# Tuning a helical minibinder against an N-acetyltransferase domain

The target is an N-acetyltransferase domain-containing protein, and the sequence here may represent just one domain of it. The site is a stretch of β-strands and nearby loops, where a 79-residue minibinder meets a mixture of hydrophobic, polar and charged side chains.

Target sequence: MTDAAELIDNNFLRQFELKINDHLAKIEYSLQERKIFLTKLVIPDEINNEDFSKDFLALVFENIEERGLSVVPTSPEIAKFVRSNRKYKRMLPVGVRI

Starting binder: NEEEKLELIFKMLLAKMAALEKTIKKHKLSKDIEKLVEKFKENGKIFKKYMKKGDYQQAGFLSAVVKDYISIIKRALAQ

In silico complex, binder last:
Amino acid sequence: MTDAAELIDNNFLRQFELKINDHLAKIEYSLQERKIFLTKLVIPDEINNEDFSKDFLALVFENIEERGLSVVPTSPEIAKFVRSNRKYKRMLPVGVRI
Amino acid sequence: NEEEKLELIFKMLLAKMAALEKTIKKHKLSKDIEKLVEKFKENGKIFKKYMKKGDYQQAGFLSAVVKDYISIIKRALAQ
């Protein structure tokens, strides 16, 4: 494990991972066709604050955008992030509103 | 009638979920497969919740999620 935080896409476990020291933050997902469904945000209490969660979500959304995938936030927390950061609404599939 | 078609599709998925749960019980699972099974069960519960509420958009999203986990787990168990 590196000391520097690096976003890792663990495709087998269907999760994005970001390790900060000994703490692992995750965003669980499913991938179907060209849509990625973001199903759960899991952040250890030791590193959990609103600034961290927003930064972590931004990293993941930017990764998804670079890959040309549509995003579907099925987690209420992630849906709230999208509603609060309207620039990511363009990544929703056509006809999907949250 | 579109709702009737969706309900039939969702009922077939419920049958596939139940069949996979029976198959899982017959196997010794690695730690990684156990994590996938946990996610499958959790999202399966959410899928069923949306079905009961009649929220067909959310049930549809969760059905895609559950199908993906079924596929991954089946492939992992076949090896």

All structures and effects on binding described here come from computational prediction, not from measurement.

The starting binder uses its second and third helices. On helix 2, Asp32, Lys35 and Leu36 gather around the target's Phe12–Leu13 loop, while Lys39 and Glu42 make polar contacts. Helix 3 lies across the strands, from binder Phe61 beside target Phe37 to binder Arg75 beside target Arg14. Each variant is made from the best design so far and compared with it.

## 1. Gln58Met

Gln58Met is predicted to improve binding. The glutamine, on binder helix 3, has no consistent partner on the target, whereas methionine rests against target Thr74. Its flexible, nonpolar side chain plausibly suits the threonine's methyl group. Elsewhere, binder Asp68 gains packing against target Leu31, and binder Ile72 loses contact with target Arg14. Met58 is carried forward.

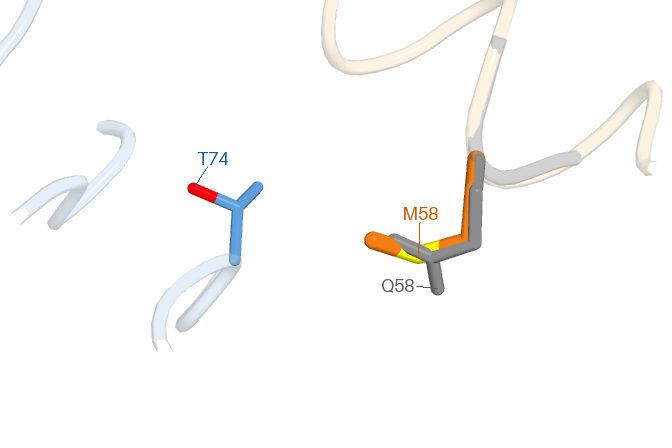
Gln58Met beside target Thr74, with the old side chain in gray, the new one in orange and the target in blue. Throughout, dashed lines are the polar contacts of just the one model drawn; a bond that most other predictions lack is treated as absent in the text.

## 2. Lys39Glu and Ala64Leu

Together, Lys39Glu and Ala64Leu give a predicted loss and are discarded. Binder Lys39 normally hydrogen-bonds to the target's Leu13 backbone and Gln15 and lies against its Glu28. Binder Ala64 sits against target Gln32 and Phe37.

The variant cannot be placed reliably, so its contacts are unknown. Glutamate may be repelled by Glu28, or leucine may be too large for the alanine's space, but the two effects cannot be separated.

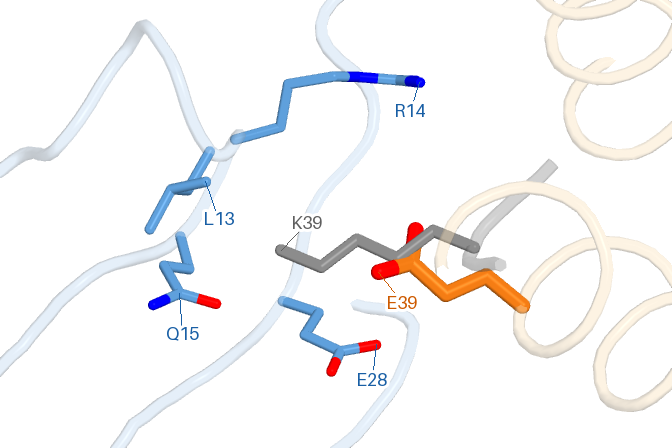
Lys39Glu with target Leu13, Arg14, Gln15 and Glu28.

## 3. Lys45Gly and Leu62Tyr

The combination of Lys45Gly and Leu62Tyr is predicted to be beneficial. On helix 3, tyrosine keeps the leucine's contact with target Thr74 and adds a hydrogen bond to it, which a leucine side chain cannot make. Position 45, on helix 2, has no stable target contact before or after, and binder Met58 loses its contact with Thr74.

The new hydrogen bond is the most visible explanation, although neither change is tested alone. Both are kept.

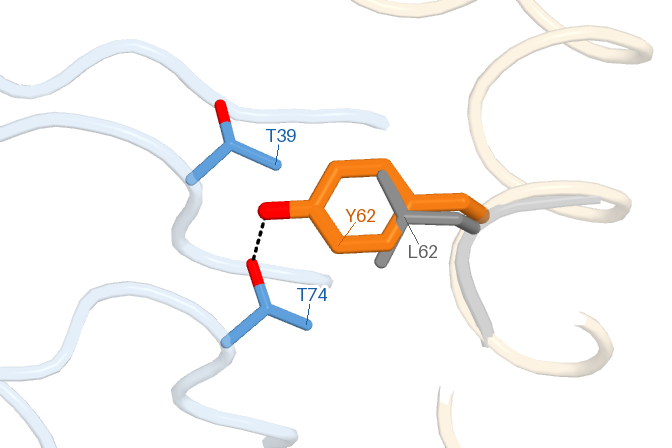
Leu62Tyr with target Thr39 and Thr74.

## 4. Glu42Gln

Glu42Gln brings a large predicted loss, so Glu42 stays. This helix 2 glutamate forms a salt bridge with target Lys40 while sitting close to the like charge of target Glu28. Glutamine keeps roughly the same shape without the charge, and the variant has no dependable binding orientation. The attraction to Lys40 probably outweighs any repulsion from Glu28.

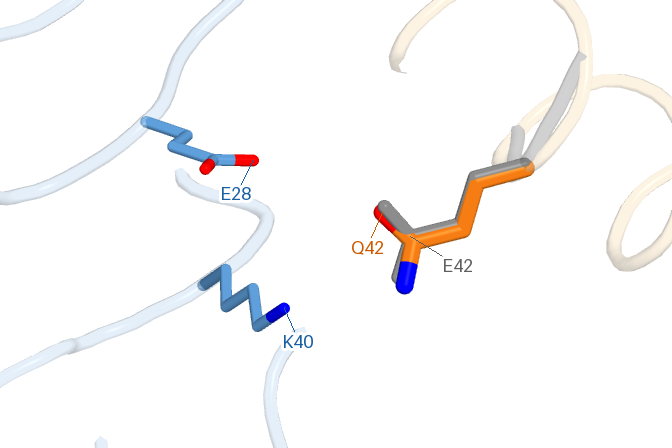
Glu42Gln with target Glu28 and Lys40.

## 5. Phe61Leu and Tyr62Leu

Pairing Phe61Leu with Tyr62Leu is predicted to be strongly deleterious, and neither is kept. Binder Phe61 lies in a largely hydrophobic patch formed by target Phe37, Val72, Thr74 and Val96, while Tyr62 hydrogen-bonds to Thr74. With both rings gone, the binder's placement becomes uncertain.

Reduced packing and the missing hydrogen bond may both contribute. This double change does not show that either ring is indispensable.

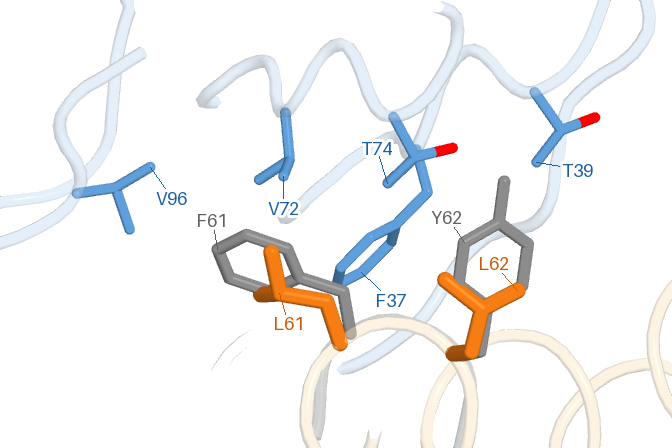
Phe61Leu and Tyr62Leu with target Phe37, Thr39, Val72, Thr74 and Val96.

## 6. Asp68Met and Tyr69Trp

Asp68Met with Tyr69Trp is predicted to impair binding severely, and the pair is dropped. Binder Asp68 forms a salt bridge with target Arg14, touches Ser30 and Leu31, and hydrogen-bonds to the Leu31 backbone. Its helix 3 neighbor Tyr69 leans on the same arginine and hydrogen-bonds to the backbone of target Tyr29.

No reliable complex emerges for the variant. Losing both a carboxylate and a hydroxyl likely disrupts this polar network, though each change's share is unknown.

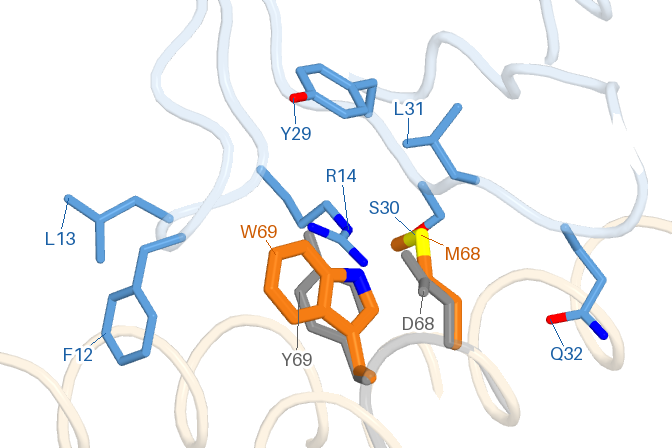
Asp68Met and Tyr69Trp superimposed on the earlier design's pose, with target residues including Arg14, Tyr29, Ser30 and Leu31.

## 7. Ile72Asn

A large predicted loss follows from Ile72Asn, which is not kept. In the best design so far, Ile72 on helix 3 rests against target Phe12, an aliphatic side chain against an aromatic ring. Asparagine is polar and a poorer helix former, and either property could explain why the binder no longer finds a well-defined position.

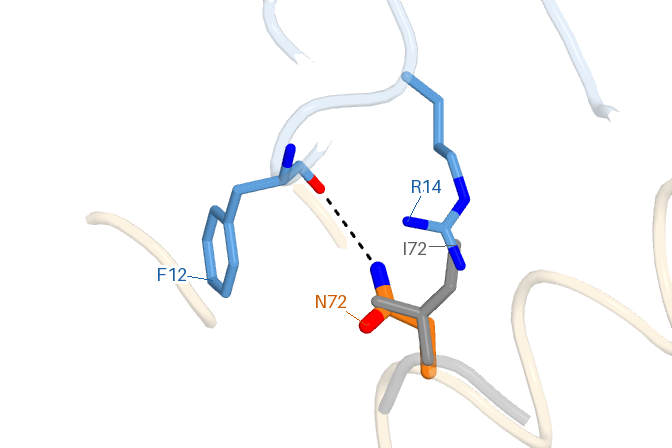
Ile72Asn with target Phe12 and Arg14.

## 8. Phe61Tyr

Phe61Tyr is predicted to be deleterious, so phenylalanine remains. Tyrosine reaches the same target residues, Phe37, Val72, Thr74 and Val96, and the contacts alone do not explain the result. One possibility is that the added hydroxyl is awkward to accommodate in a mostly nonpolar patch.

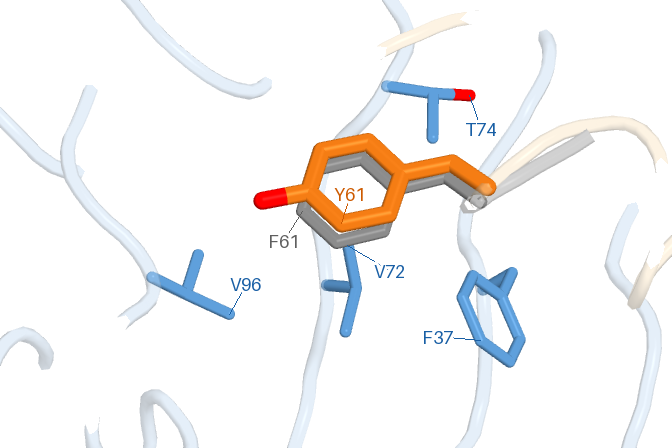
Phe61Tyr with target Phe37, Val72, Thr74 and Val96.

## 9. Ile72Asp

Ile72Asp is predicted to impair binding greatly and is rejected. An aspartate might seem a good partner for nearby target Arg14, but it replaces the hydrophobic side chain that meets target Phe12, and the modelled complex becomes unreliable. Alongside the asparagine result, this suggests that short polar side chains suit the position poorly, whether charged or not.

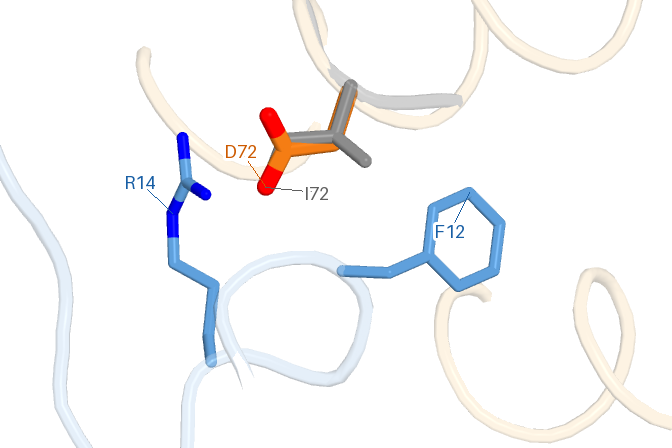
Ile72Asp overlaid on the earlier design's pose, with target Phe12 and Arg14.

## 10. Lys39Met

For Lys39Met, the predicted loss is large, and lysine is retained. Methionine has a similar reach but lacks the charged amino group that can donate hydrogen bonds to the target's Leu13 backbone and Gln15 and complement its Glu28. The variant cannot be positioned with confidence, which suggests that the lysine's tip matters more than its length.

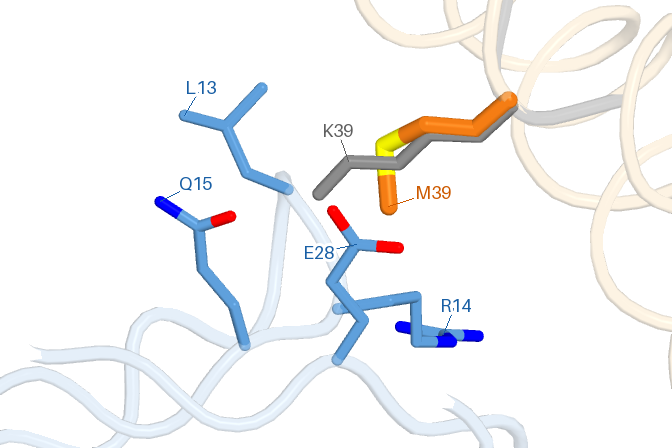
Lys39Met with target Leu13, Arg14, Gln15 and Glu28.

## 11. Asp68Glu

Asp68Glu is predicted to be highly deleterious and is set aside. The charge is preserved, yet one extra methylene leaves the binder without a trustworthy placement. Aspartate probably has just the reach to engage both target Arg14 and the Leu31 backbone. Hydrogen bonds depend closely on distance and angle, so even a conservative change can upset them.

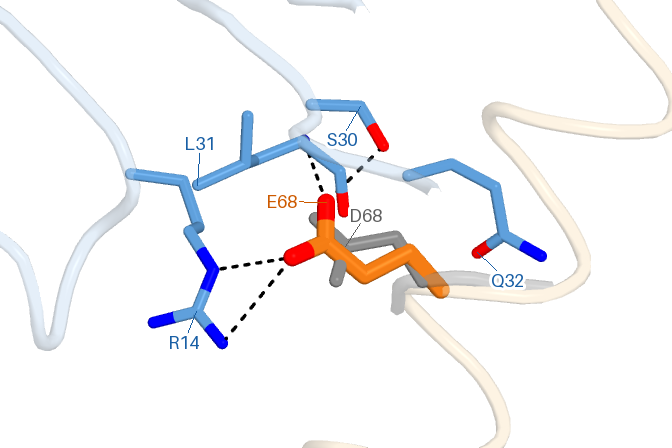
Asp68Glu with target Arg14, Ser30, Leu31 and Gln32.

## 12. Asp68Leu

Asp68Leu gives a predicted loss, leaving aspartate in place. The binder adopts a different pose, in which Leu68 makes no persistent target contact. Leucine branches much as aspartate does, but its side chain can neither pair with target Arg14 nor accept a backbone hydrogen bond. The aspartate's polar contacts may therefore help set the binder's orientation.

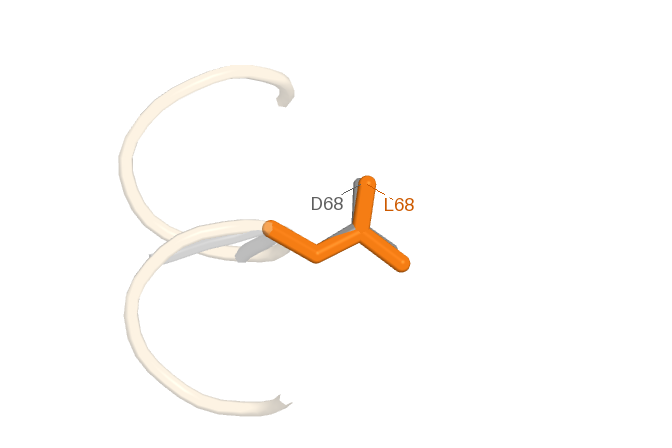
Asp68Leu with the old binder overlaid on the new pose and no target residue near enough to draw.

## 13. Phe61Trp

Phe61Trp is predicted to impair binding and is not adopted. The larger ring still meets target Phe37, Val72 and Val96, but loses Thr74. Since tyrosine also falls short here, the patch may have little room for anything larger than phenylalanine.

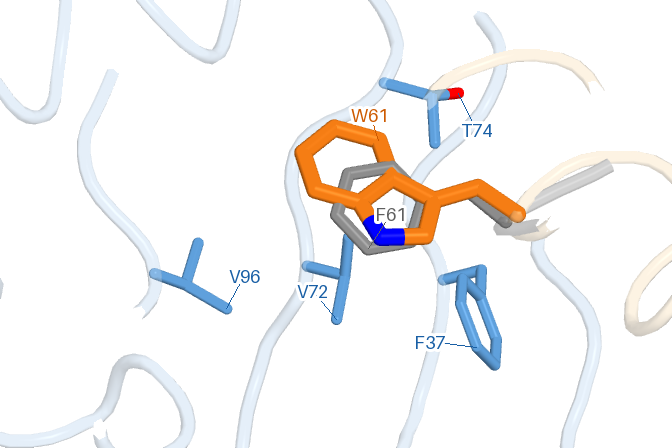
Phe61Trp with target Phe37, Val72, Thr74 and Val96.

## 14. Ala15Lys

Ala15Lys yields a large predicted gain. The position is on binder helix 1, and neither alanine nor lysine has a lasting contact with the target, so direct contacts do not explain it. An effect on the helical bundle or on overall charge is conceivable but speculative. Lys15 joins Gly45, Met58 and Tyr62 in the best design so far.

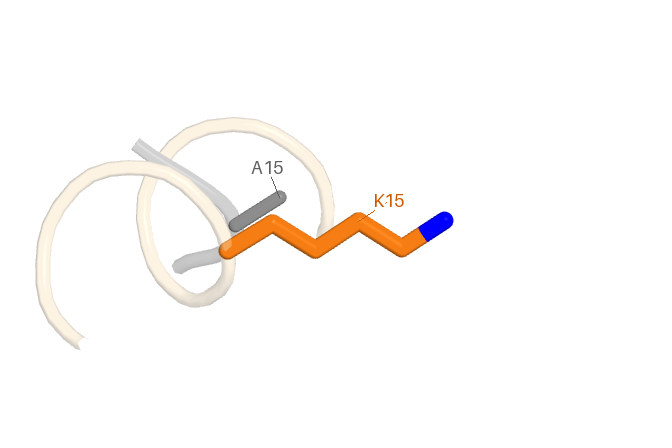
Ala15Lys, with no target residue close enough to show.

## 15. Ile46Lys

With Ile46Lys, the result is a predicted loss, and isoleucine stays. This helix 2 residue has no regular target contact, and the lysine only grazes target Thr39. Such a marginal contact may not repay the cost of replacing a hydrophobic side chain that could support the binder's own fold.

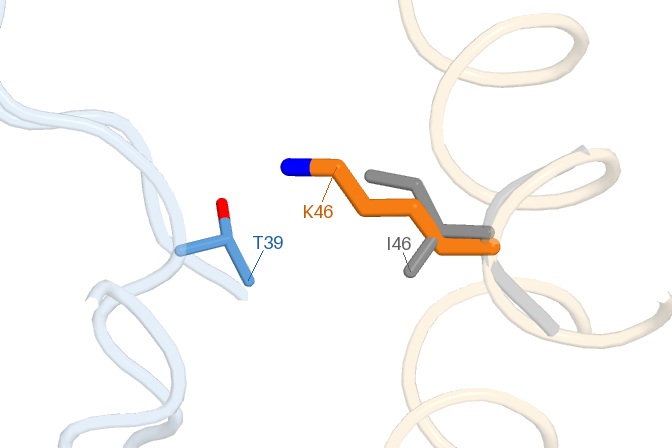
Ile46Lys with target Thr39.

## 16. Asp32Met and Asp68Met

Combining Asp32Met and Asp68Met is predicted to be strongly deleterious, so both are dropped. Binder Asp32 lies against target Phe12 and Leu13, where methionine looks chemically reasonable, but the variant gives no credible complex in which to check this.

Losing the binder's Asp68 bonds to target Arg14 and Leu31 is a plausible cause, given the single changes at that position. The effect of Asp32Met alone remains unknown.

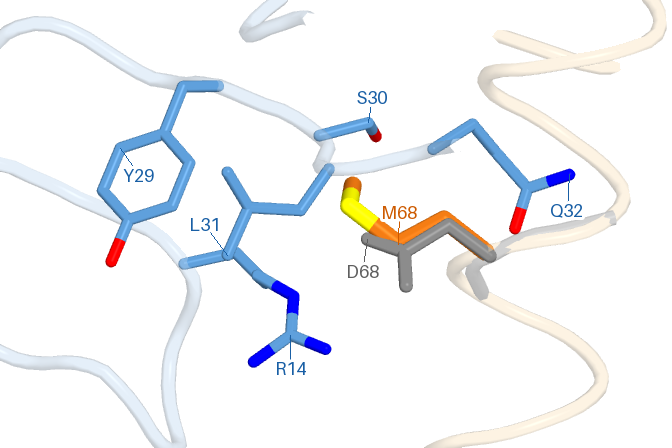
Asp68Met superimposed on the earlier design's pose, with target Arg14, Tyr29, Ser30, Leu31 and Gln32.

## 17. Phe61Asn

Phe61Asn is predicted to be neutral and is not carried forward. Asparagine still touches target Phe37 and Thr74 but gives up Val72 and Val96. Those two contacts appear dispensable, at least in a binder that carries Lys15. Position 61 thus seems more sensitive to added bulk than to the absence of a ring.

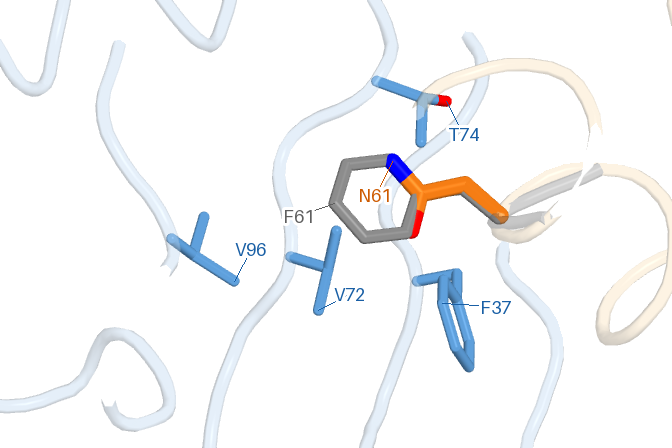
Phe61Asn with target Phe37, Val72, Thr74 and Val96.

## 18. Glu3Arg

Glu3Arg leaves predicted binding essentially unchanged, and glutamate is kept. The residue lies near the start of binder helix 1 and has no sustained target contact in either form. Adding positive charge to this helix is apparently not enough in itself to help.

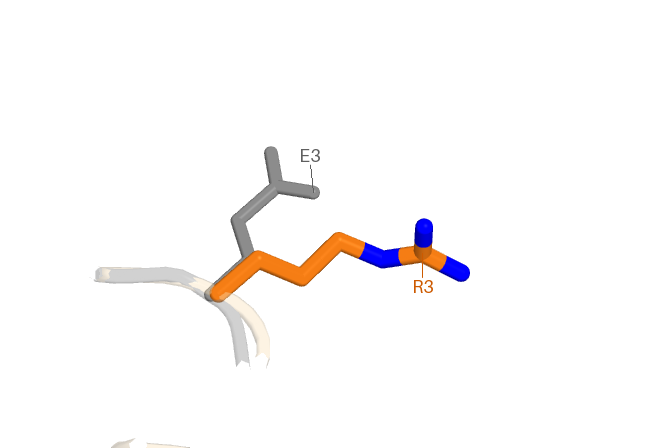
Glu3Arg, with no target residue within drawing range.

## The resulting design

The best design overall is variant 14, which carries Ala15Lys, Lys45Gly, Gln58Met and Leu62Tyr. It shows a large predicted gain over the start, and its interface is modelled with confidence. In this complex, binder Met58 again joins Tyr62 against target Thr74. Binder Ile72 touches both target Phe12 and Arg14, and binder Ala76 also meets Phe12.

Final binder: NEEEKLELIFKMLLKKMAALEKTIKKHKLSKDIEKLVEKFKENGGIFKKYMKKGDYQMAGFYSAVVKDYISIIKRALAQ

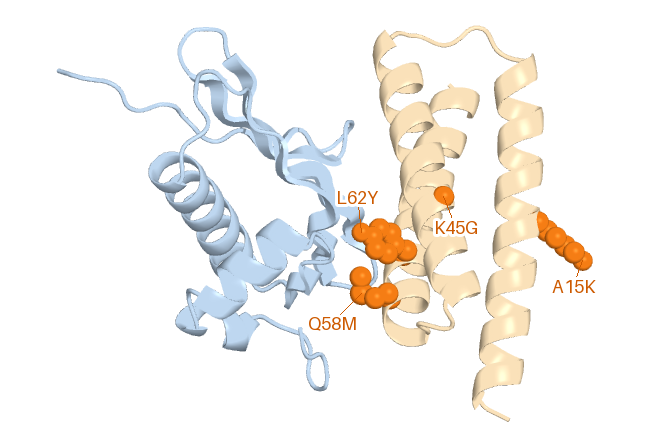
The whole final complex, with the target in pale blue, the binder in pale orange and the side chains that differ from the start as orange spheres.

## What this target wants from a binder

The predictions favor closely matched polar side chains at three binder positions. Lys39 serves the target's Leu13 backbone, Gln15 and Glu28, Glu42 supplies a negative charge for target Lys40, and Asp68 offers a short carboxylate to target Arg14 and the Leu31 backbone.

Around these, they favor hydrophobic Ile72 against target Phe12 and methionine at 58 near target Thr74. Tyr62 adds a hydrogen bond to that threonine, although its predicted benefit is seen only together with Gly45. Position 61 accepts phenylalanine or the smaller asparagine beside target Phe37. Binder Ala64, Val65 and Tyr69 also line the strands, but their individual requirements are untested. Away from the interface, Lys15 is strongly favored for reasons the contacts do not reveal.

The predictions argue against neutralizing Lys39 or Glu42, lengthening Asp68 or making it nonpolar, putting a short polar residue at 72, enlarging the ring at 61, or placing lysine at 46.